The target is a bacterial DNA-binding transcriptional regulator.

Target sequence: MKRLNRLVSLALLLSARRRLTADDAARHYGISVRTVYRDLSALEDAGFPLTGTPGDGYTLAEGAQLKGLAITPDEAEALVLAARIFQRDADDTLTNTLQGAVAKLESTLSIDARRRLKTHRATVRVASKKHEAGPLSLLLEAVHSRRVLRLTYDGINRGQTTERDVEPLGLLRIADSWMMPAWCRLRGEVRVFRSDRVRKAVPTGETFVEREGFTMADLVKRHAEEQAARRTA

Starting nanobody, numbered sequentially along its chain: QVQLVQSGGGLVQAGGSLRLSCAASVRLSSFSDMGWYRQAPGKQRELVADISGRGNTNYADSGKGRFTISRDNAKNTVYLQMNRLKPEDTAVYYCHAEIFFDWYKEAWGQGTQVTVSS

A model of the two together, with the target as the first chain:
Amino acid sequence: MKRLNRLVSLALLLSARRRLTADDAARHYGISVRTVYRDLSALEDAGFPLTGTPGDGYTLAEGAQLKGLAITPDEAEALVLAARIFQRDADDTLTNTLQGAVAKLESTLSIDARRRLKTHRATVRVASKKHEAGPLSLLLEAVHSRRVLRLTYDGINRGQTTERDVEPLGLLRIADSWMMPAWCRLRGEVRVFRSDRVRKAVPTGETFVEREGFTMADLVKRHAEEQAARRTA
Amino acid sequence: QVQLVQSGGGLVQAGGSLRLSCAASVRLSSFSDMGWYRQAPGKQRELVADISGRGNTNYADSGKGRFTISRDNAKNTVYLQMNRLKPEDTAVYYCHAEIFFDWYKEAWGQGTQVTVSS
Repeated sequence: MKRLNRLVSLALLLSARRRLTADDAARHYGISVRTVYRDLSALEDAGFPLTGTPGDGYTLAEGAQLKGLAITPDEAEALVLAARIFQRDADDTLTNTLQGAVAKLESTLSIDARRRLKTHRATVRVASKKHEAGPLSLLLEAVHSRRVLRLTYDGINRGQTTERDVEPLGLLRIADSWMMPAWCRLRGEVRVFRSDRVRKAVPTGETFVEREGFTMADLVKRHAEEQAARRTA
Repeated sequence: QVQLVQSGGGLVQAGGSLRLSCAASVRLSSFSDMGWYRQAPGKQRELVADISGRGNTNYADSGKGRFTISRDNAKNTVYLQMNRLKPEDTAVYYCHAEIFFDWYKEAWGQGTQVTVSS
């Protein structure tokens, strides 16, 4: 086996096993232990994050990529269906990401499971959304990264848009709409923004820190308190 | 569901006053925004005044200095006091709310006619 092919095979073997000793690899490839250590060093030099000791064996350290997952055909089928339903809410960016994830999941399925999934596509339909969902991928990214957004927000009359800088706290799926609780810098208070009324969202380049008393956790607590007050009123 | 029930309005001579009321069927929280809009025949609905959950007010130029918006959270009610009314103020007036209830509700009142005779 040529060395390049052996190095690729060794990387795959380390990914598939919890732990691999140099003796195990030497037996597997029919090479000396000295050659195995040279190969492991070459993988480490190439950026493979190895950890371990000669006595305990080697594994890939916690790295930048996800480890392989054991997923059943039923689990993959459920995730694919969920992705198809969610795509009606997604913008083009999120749709492309979801389609890539679905392709990877389908590649793990047996031929029979893939045939079943193809049948589901032909017989299970997801209705198109009546209204544009807004820039959901940008809103998600801004919540995650704590980025200040400049919103152009549609008022009650379509000719009455406003601009404001907001600090996105989270996203909520309510009925058929996405809602974004955010600190509104224009008003100096928390407001809930409807994603379908966001005409434009532009990162300002600024990040923010959540304000004490006005975090997403604080809003969840207040929501629970308001629901309790409704039941007693 | 959230309902807004309007009262007040009617016929008044120029220079007179009216007070519009709008009662919400649910508790108004510090996150709820309330406002008044009006629509004259053949025109788009336009903002008259709004009040934020924290009490910050905003007035359209057409009513600034003559109109006062206020809210009474204990009564779940928002008010529009309209003074020195002009024939140009004749319209159907609508209460509007964005209420922090079950995270978000939007509601409109049924509308009330305000007619200002010259």

All structures and binding outcomes here come from a predictive model, and none has been measured.

The first design carries F101L, and predicted binding improves. In the binder's CDR3, Phe101 rests against target Arg230, and leucine keeps that contact. An aromatic ring appears unnecessary here, though the contacts do not explain the gain. This becomes the current lead.

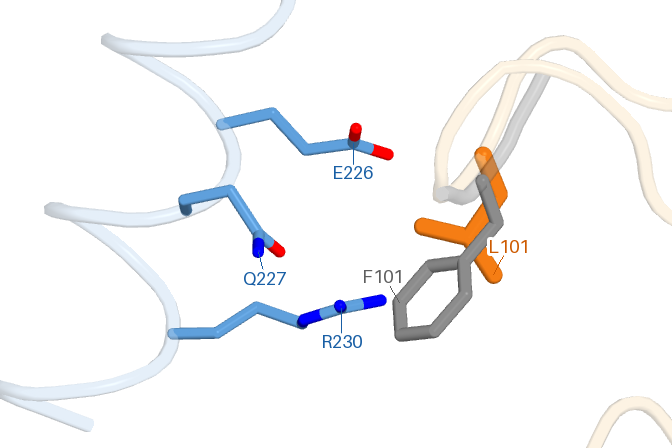
F101L, with the old side chain in gray, the new one in orange, and target Glu226, Gln227 and Arg230 in blue. Throughout, dashed lines are the polar contacts of just the one model drawn; the text goes by what most predictions agree on, which may be fewer bonds.

The D33T+L101W variant's predicted affinity sinks far below the current lead's. No reliable bound arrangement emerges. Threonine removes the charge that pairs CDR1 Asp33 with target Arg191, while tryptophan adds bulk where Leu101 meets target Arg230. Either could be responsible, and neither is kept.

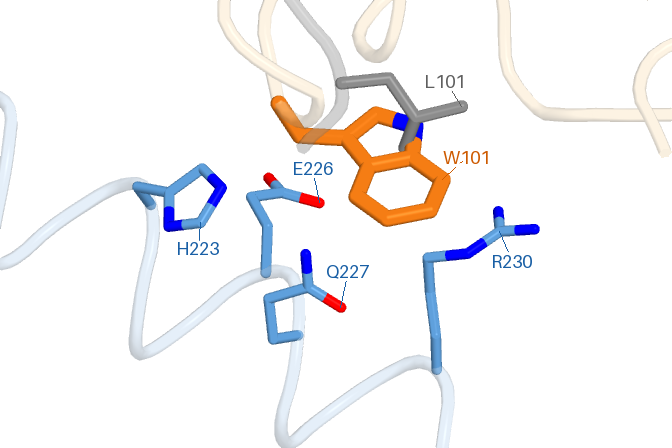
L101W beside target His223, Glu226, Gln227 and Arg230.

I'd call Y104D a heavy loser for predicted binding. CDR3 Tyr104 lies against target Met179, Val192 and Arg194, and with aspartate the model cannot place the binder with confidence. A charge on this partly hydrophobic patch is probably costly, despite the nearby arginine. Tyrosine stays.

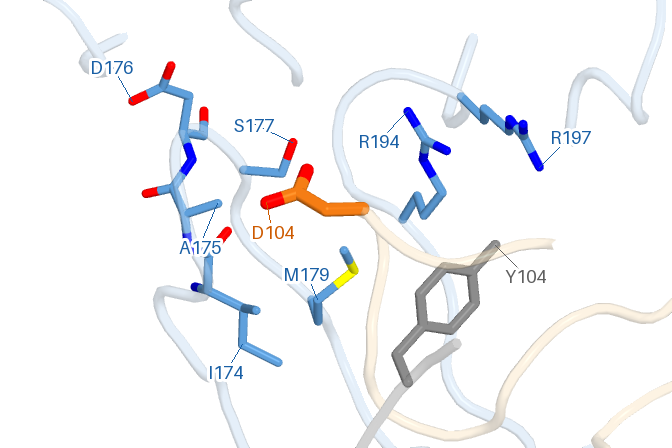
Y104D laid onto the earlier pose, near target Ile174, Met179, Arg194 and Arg197.

Computed affinity after F31I stands below that of the current lead. CDR1 Phe31 touches target Val190, Phe214, Leu219 and Arg222, whereas isoleucine finds no lasting partner. The shorter, branched side chain seems unable to reach the same surface, and the mutation is dropped.

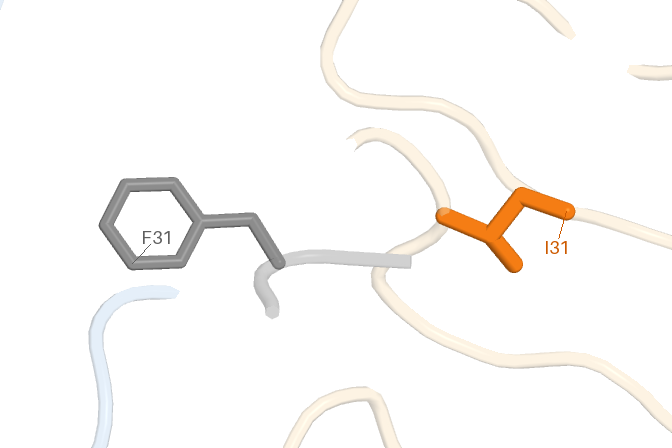
F31I, with the old binder laid onto the new pose and no target residue close enough to draw.

Our model suggests that D33L+F100L enhances recognition of the target. Binder Asp33 forms a salt bridge with target Arg191 but also sits near the negative Glu189. Leucine lies against Arg191 without that likely repulsion. In CDR3, Phe100 contacts target Val192 and Arg222, while Leu100 settles on Val190.

Elsewhere, binder Ser32, Ser52 and Arg54 gain packing against target Arg191, Glu189 and Trp183, respectively, and binder Phe31 leaves target Val190, Leu219 and Arg222. The two mutations cannot be credited separately, and both enter the current lead.

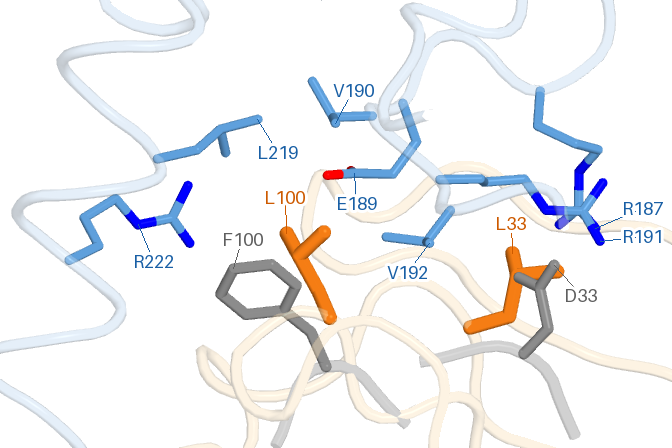
D33L+F100L among target Glu189, Val190, Arg191, Val192 and Arg222.

With S32A+S52E, the binder is expected to bind much less strongly. The model finds no dependable complex. Alanine removes the hydroxyl of CDR1 Ser32 beside target Arg191, and glutamate replaces CDR2 Ser52 beside target Glu189. Repulsion between the glutamates is plausible but not isolated, and the pair is discarded.

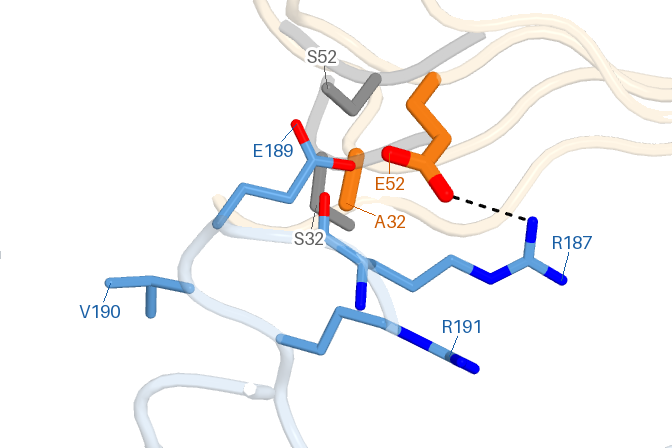
S32A+S52E near target Arg187, Glu189 and Arg191.

Next comes S32D, and modelled binding worsens. Binder Ser32 rests on target Arg191, but Asp32 pairs with Arg230 in a shifted pose. CDR1 gains contacts with the helical target residues Arg222, Glu226 and Arg230, while CDR2 loses contacts with Trp183, Gly188 and Glu189. The new salt bridge apparently fails to repay those losses, so serine stays.

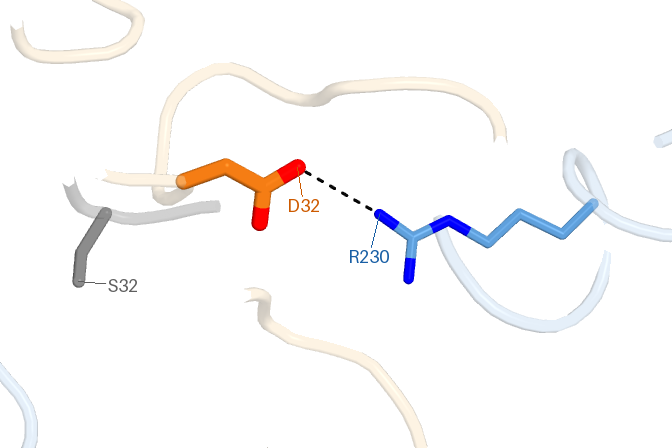
S32D and target Arg230, with the old binder laid onto the new pose.

The S52G variant's predicted affinity stays about level with the current lead's. Binder Ser52 sits against target Glu189, which glycine only grazes, suggesting that this side-chain contact contributes little. The current lead is unchanged.

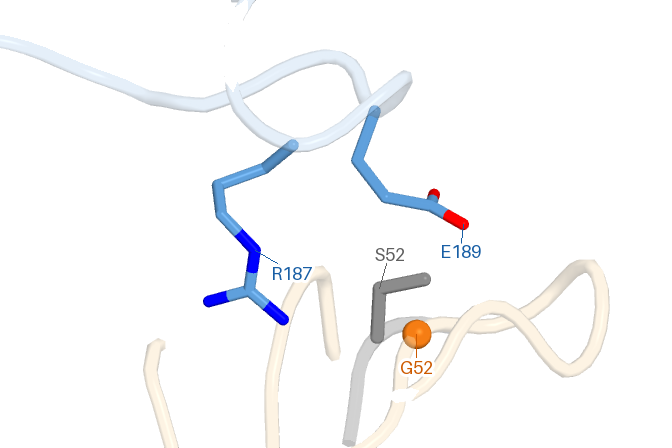
S52G beside target Arg187 and Glu189.

I'd call G53L+Y104F a large loss for predicted binding. At CDR2 position 53, leucine adds bulk yet, like glycine, hardly meets target Glu189. Binder Tyr104 now lies on target Ile174 and Met179, whereas phenylalanine, lacking the hydroxyl, contacts Met179, Val192 and Arg194. Binder Ser32 also leaves target Arg191, and binder Leu101 loses a backbone hydrogen bond to target Gln227. The blame cannot be divided, and both mutations are dropped.

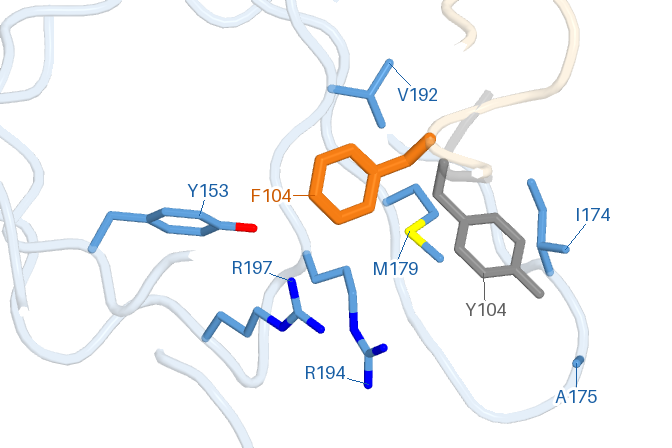
Y104F among target Ile174, Met179, Val192 and Arg194.

Computed affinity after L100F+W103F stands far below that of the current lead. CDR3 Trp103 nestles among target Leu172, Ile174, Pro181, Leu219, Val220 and His223, and hydrogen-bonds to that histidine. Phe103, smaller and without the indole NH, touches only Leu172 and His223. Binder position 100 meanwhile trades target Val190 for Leu219 and Arg222. An underfilled pocket is a likely cause, although the mutation at 100 may contribute. Neither is kept.

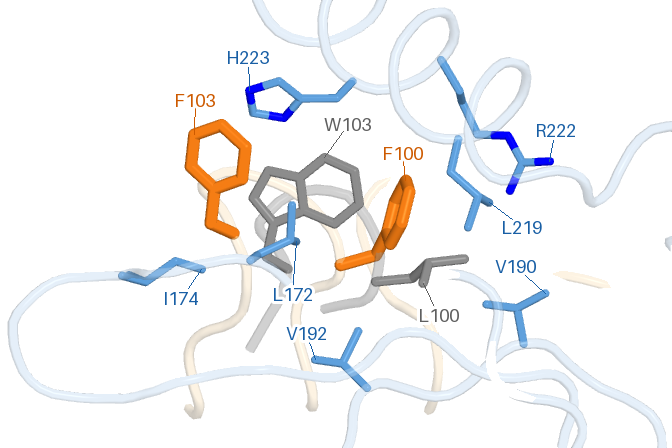
L100F+W103F with target Leu172, Ile174, Val190, Leu219, Arg222 and His223.

Our model suggests that S52N+Y104R severely hinders recognition of the target. It yields no trustworthy pose. Asparagine enlarges the binder residue beside target Glu189, and arginine brings a positive charge to the hydrophobic target residues Ile174 and Met179. As with Y104D, charge may suit that patch poorly, but S52N confounds the comparison. The current lead stands.

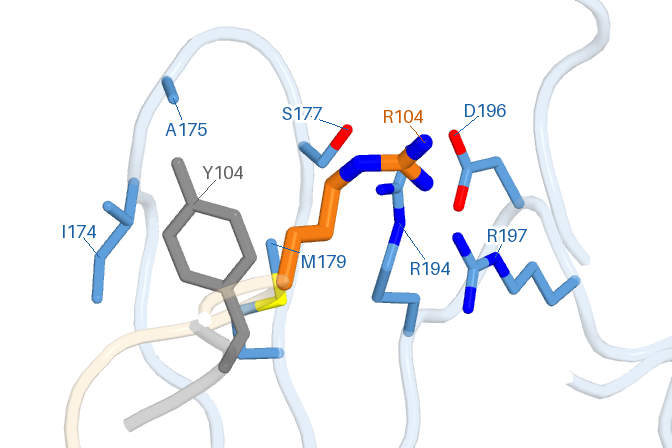
Y104R laid onto the earlier pose, near target Ile174, Met179, Arg194 and Arg197.

With S52A, the binder is expected to bind about as strongly as the current lead. Alanine preserves serine's contact with target Glu189, so the hydroxyl looks dispensable. Nearby, binder Asn56 moves its hydrogen bond from the backbone of target Arg187 to the side chain. The mutation is not carried forward.

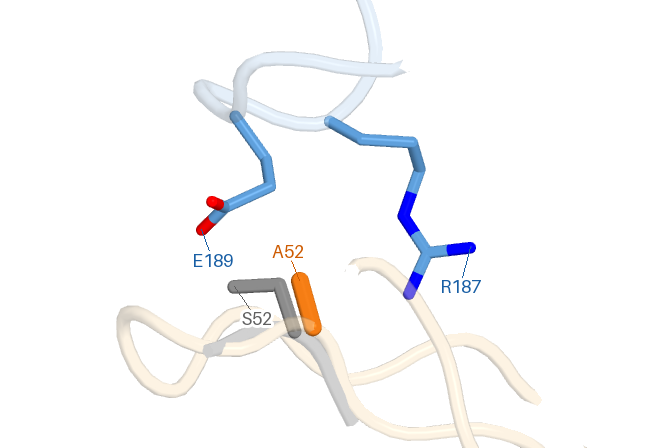
S52A beside target Arg187 and Glu189.

The next design is L100W+L101T, and predicted binding worsens sharply. Binder Trp100 contacts target Val192 in place of Val190. Binder Leu101 lies along target Arg222 and Glu226, with backbone hydrogen bonds to His223 and Gln227, whereas threonine merely brushes Arg230. The pose shifts, and CDR2 loses packing against target Trp183 and Glu189. Extra bulk at 100, a shorter polar residue at 101, or both may unseat the loop. The leucines stay.

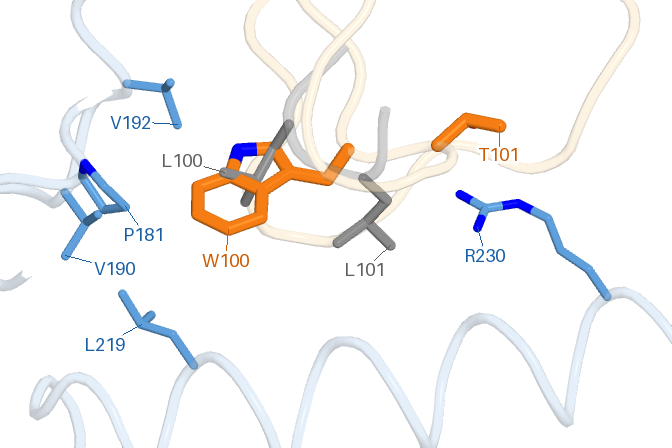
L100W+L101T near target Val190, Val192, Leu219 and Arg230, with the old binder laid onto the new pose.

The S52G+Y104G variant's predicted affinity rises above the current lead's. Binder Gly52 only skims target Arg187 and Glu189. Binder Gly104 gives up tyrosine's packing against target Ile174 and Met179 and scarcely reaches Val192. However, binder Leu100 gains target Leu219 and binder Trp103 gains target Met216, although the backbone bond from Leu101 to target Gln227 is lost.

Since S52G alone is neutral, Y104G probably drives the gain, perhaps because a flexible residue with no side chain lets CDR3 settle more closely. Both mutations join the current lead.

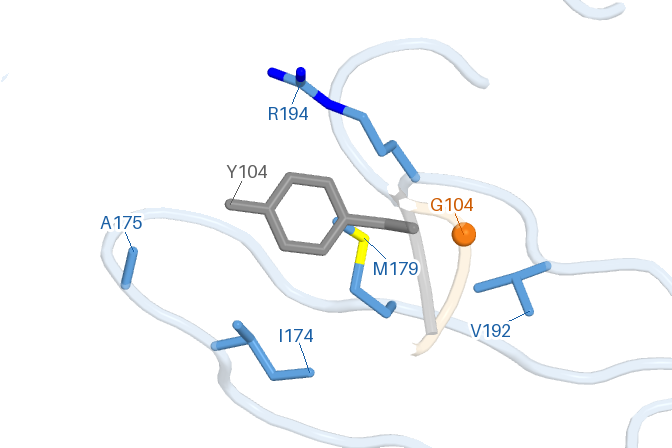
Y104G with target Ile174, Met179, Val192 and Arg194.

I'd call G55D neutral for predicted binding. CDR2 Gly55 has only a glancing contact with target Glu189, and aspartate makes no consistent contact, so its charge probably stays clear of the interface. The current lead keeps glycine.

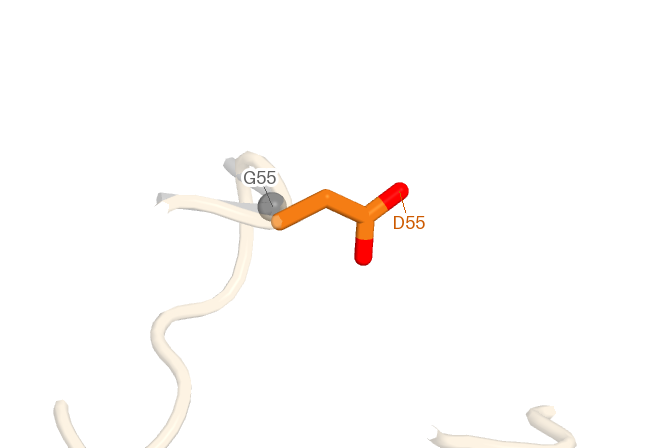
G55D, with no target residue close enough to draw.

Computed affinity after S30V+R54Y stands below that of the current lead. CDR1 Ser30 hydrogen-bonds to target Glu226, which valine can only lean against. In CDR2, Tyr54 retains arginine's contacts with target Glu189 and adds Phe214, but loses Trp183 and the hydrogen bond to the Gly188 backbone. Either lost hydrogen bond could matter, and the pair is set aside.

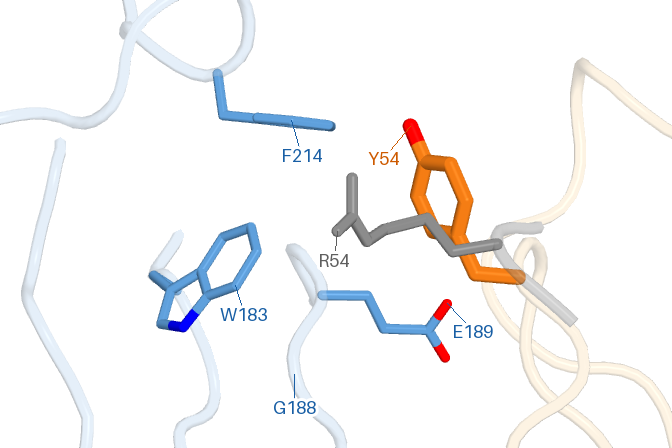
R54Y among target Trp183, Gly188, Glu189 and Phe214.

Our model suggests that R27Y+L33D greatly hinders recognition of the target. CDR1 Arg27 forms a salt bridge with target Glu226, while tyrosine finds no stable partner. Binder Asp33 gains salt bridges to target Arg187 and Arg191 but again lies near Glu189. The lost pairing, the renewed repulsion, or both may outweigh those gains. Neither mutation is kept.

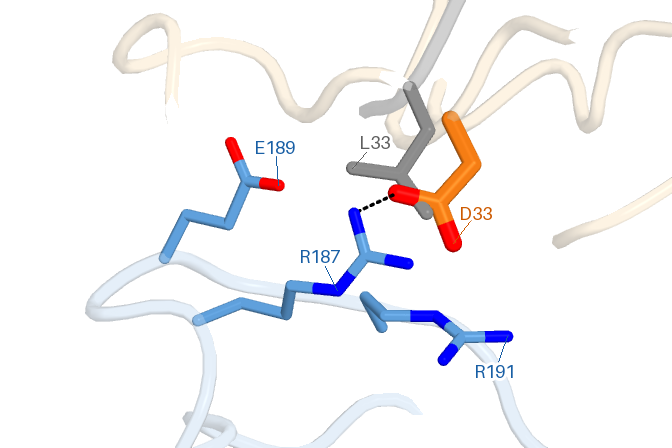
L33D beside target Arg187, Glu189 and Arg191.

The best design overall carries D33L+S52G+F100L+F101L+Y104G. Its interface is modelled with confidence, and it is predicted to bind far better than the starting nanobody.

Final sequence: QVQLVQSGGGLVQAGGSLRLSCAASVRLSSFSLMGWYRQAPGKQRELVADIGGRGNTNYADSGKGRFTISRDNAKNTVYLQMNRLKPEDTAVYYCHAEILLDWGKEAWGQGTQVTVSS

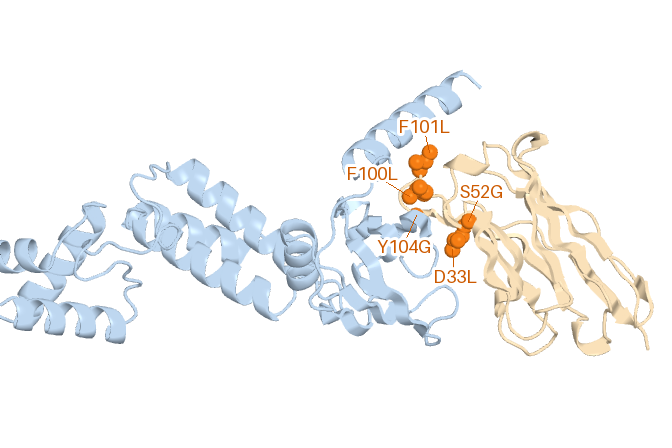
The final complex, with the target in pale blue, the binder in pale orange, and side chains that differ from the start as orange spheres.

The predictions favor a binder with a hydrophobic CDR3 core. Trp103 fills the target pocket lined by Leu172, Ile174, Met216, Leu219 and His223, while leucines at 100 and 101 cover target Val190, Leu219, Arg222 and Glu226. Glycine appears to suit binder position 104, and position 52 accepts serine, alanine or glycine. The favored designs have leucine at binder position 33, against target Arg191, although that mutation is never tested alone.

Polar contacts surround this core. Binder Arg27 and Ser30 engage target Glu226, and binder Arg54 holds target Trp183, Gly188 and Glu189. Binder Asp50, Glu98, Asp102 and Glu106 pair with target Arg187, Arg191, Arg230 and Arg197, respectively, though no design probes their importance.

The predictions disfavor aspartate at binder positions 32 and 104, and isoleucine at 31 while that position contacts the target. With less certainty, because the mutations come in pairs, they also disfavor tryptophan at 100 or 101, a smaller ring at 103, arginine at 104, larger polar residues at 52, and giving up the polar contacts at 27, 30 and 54.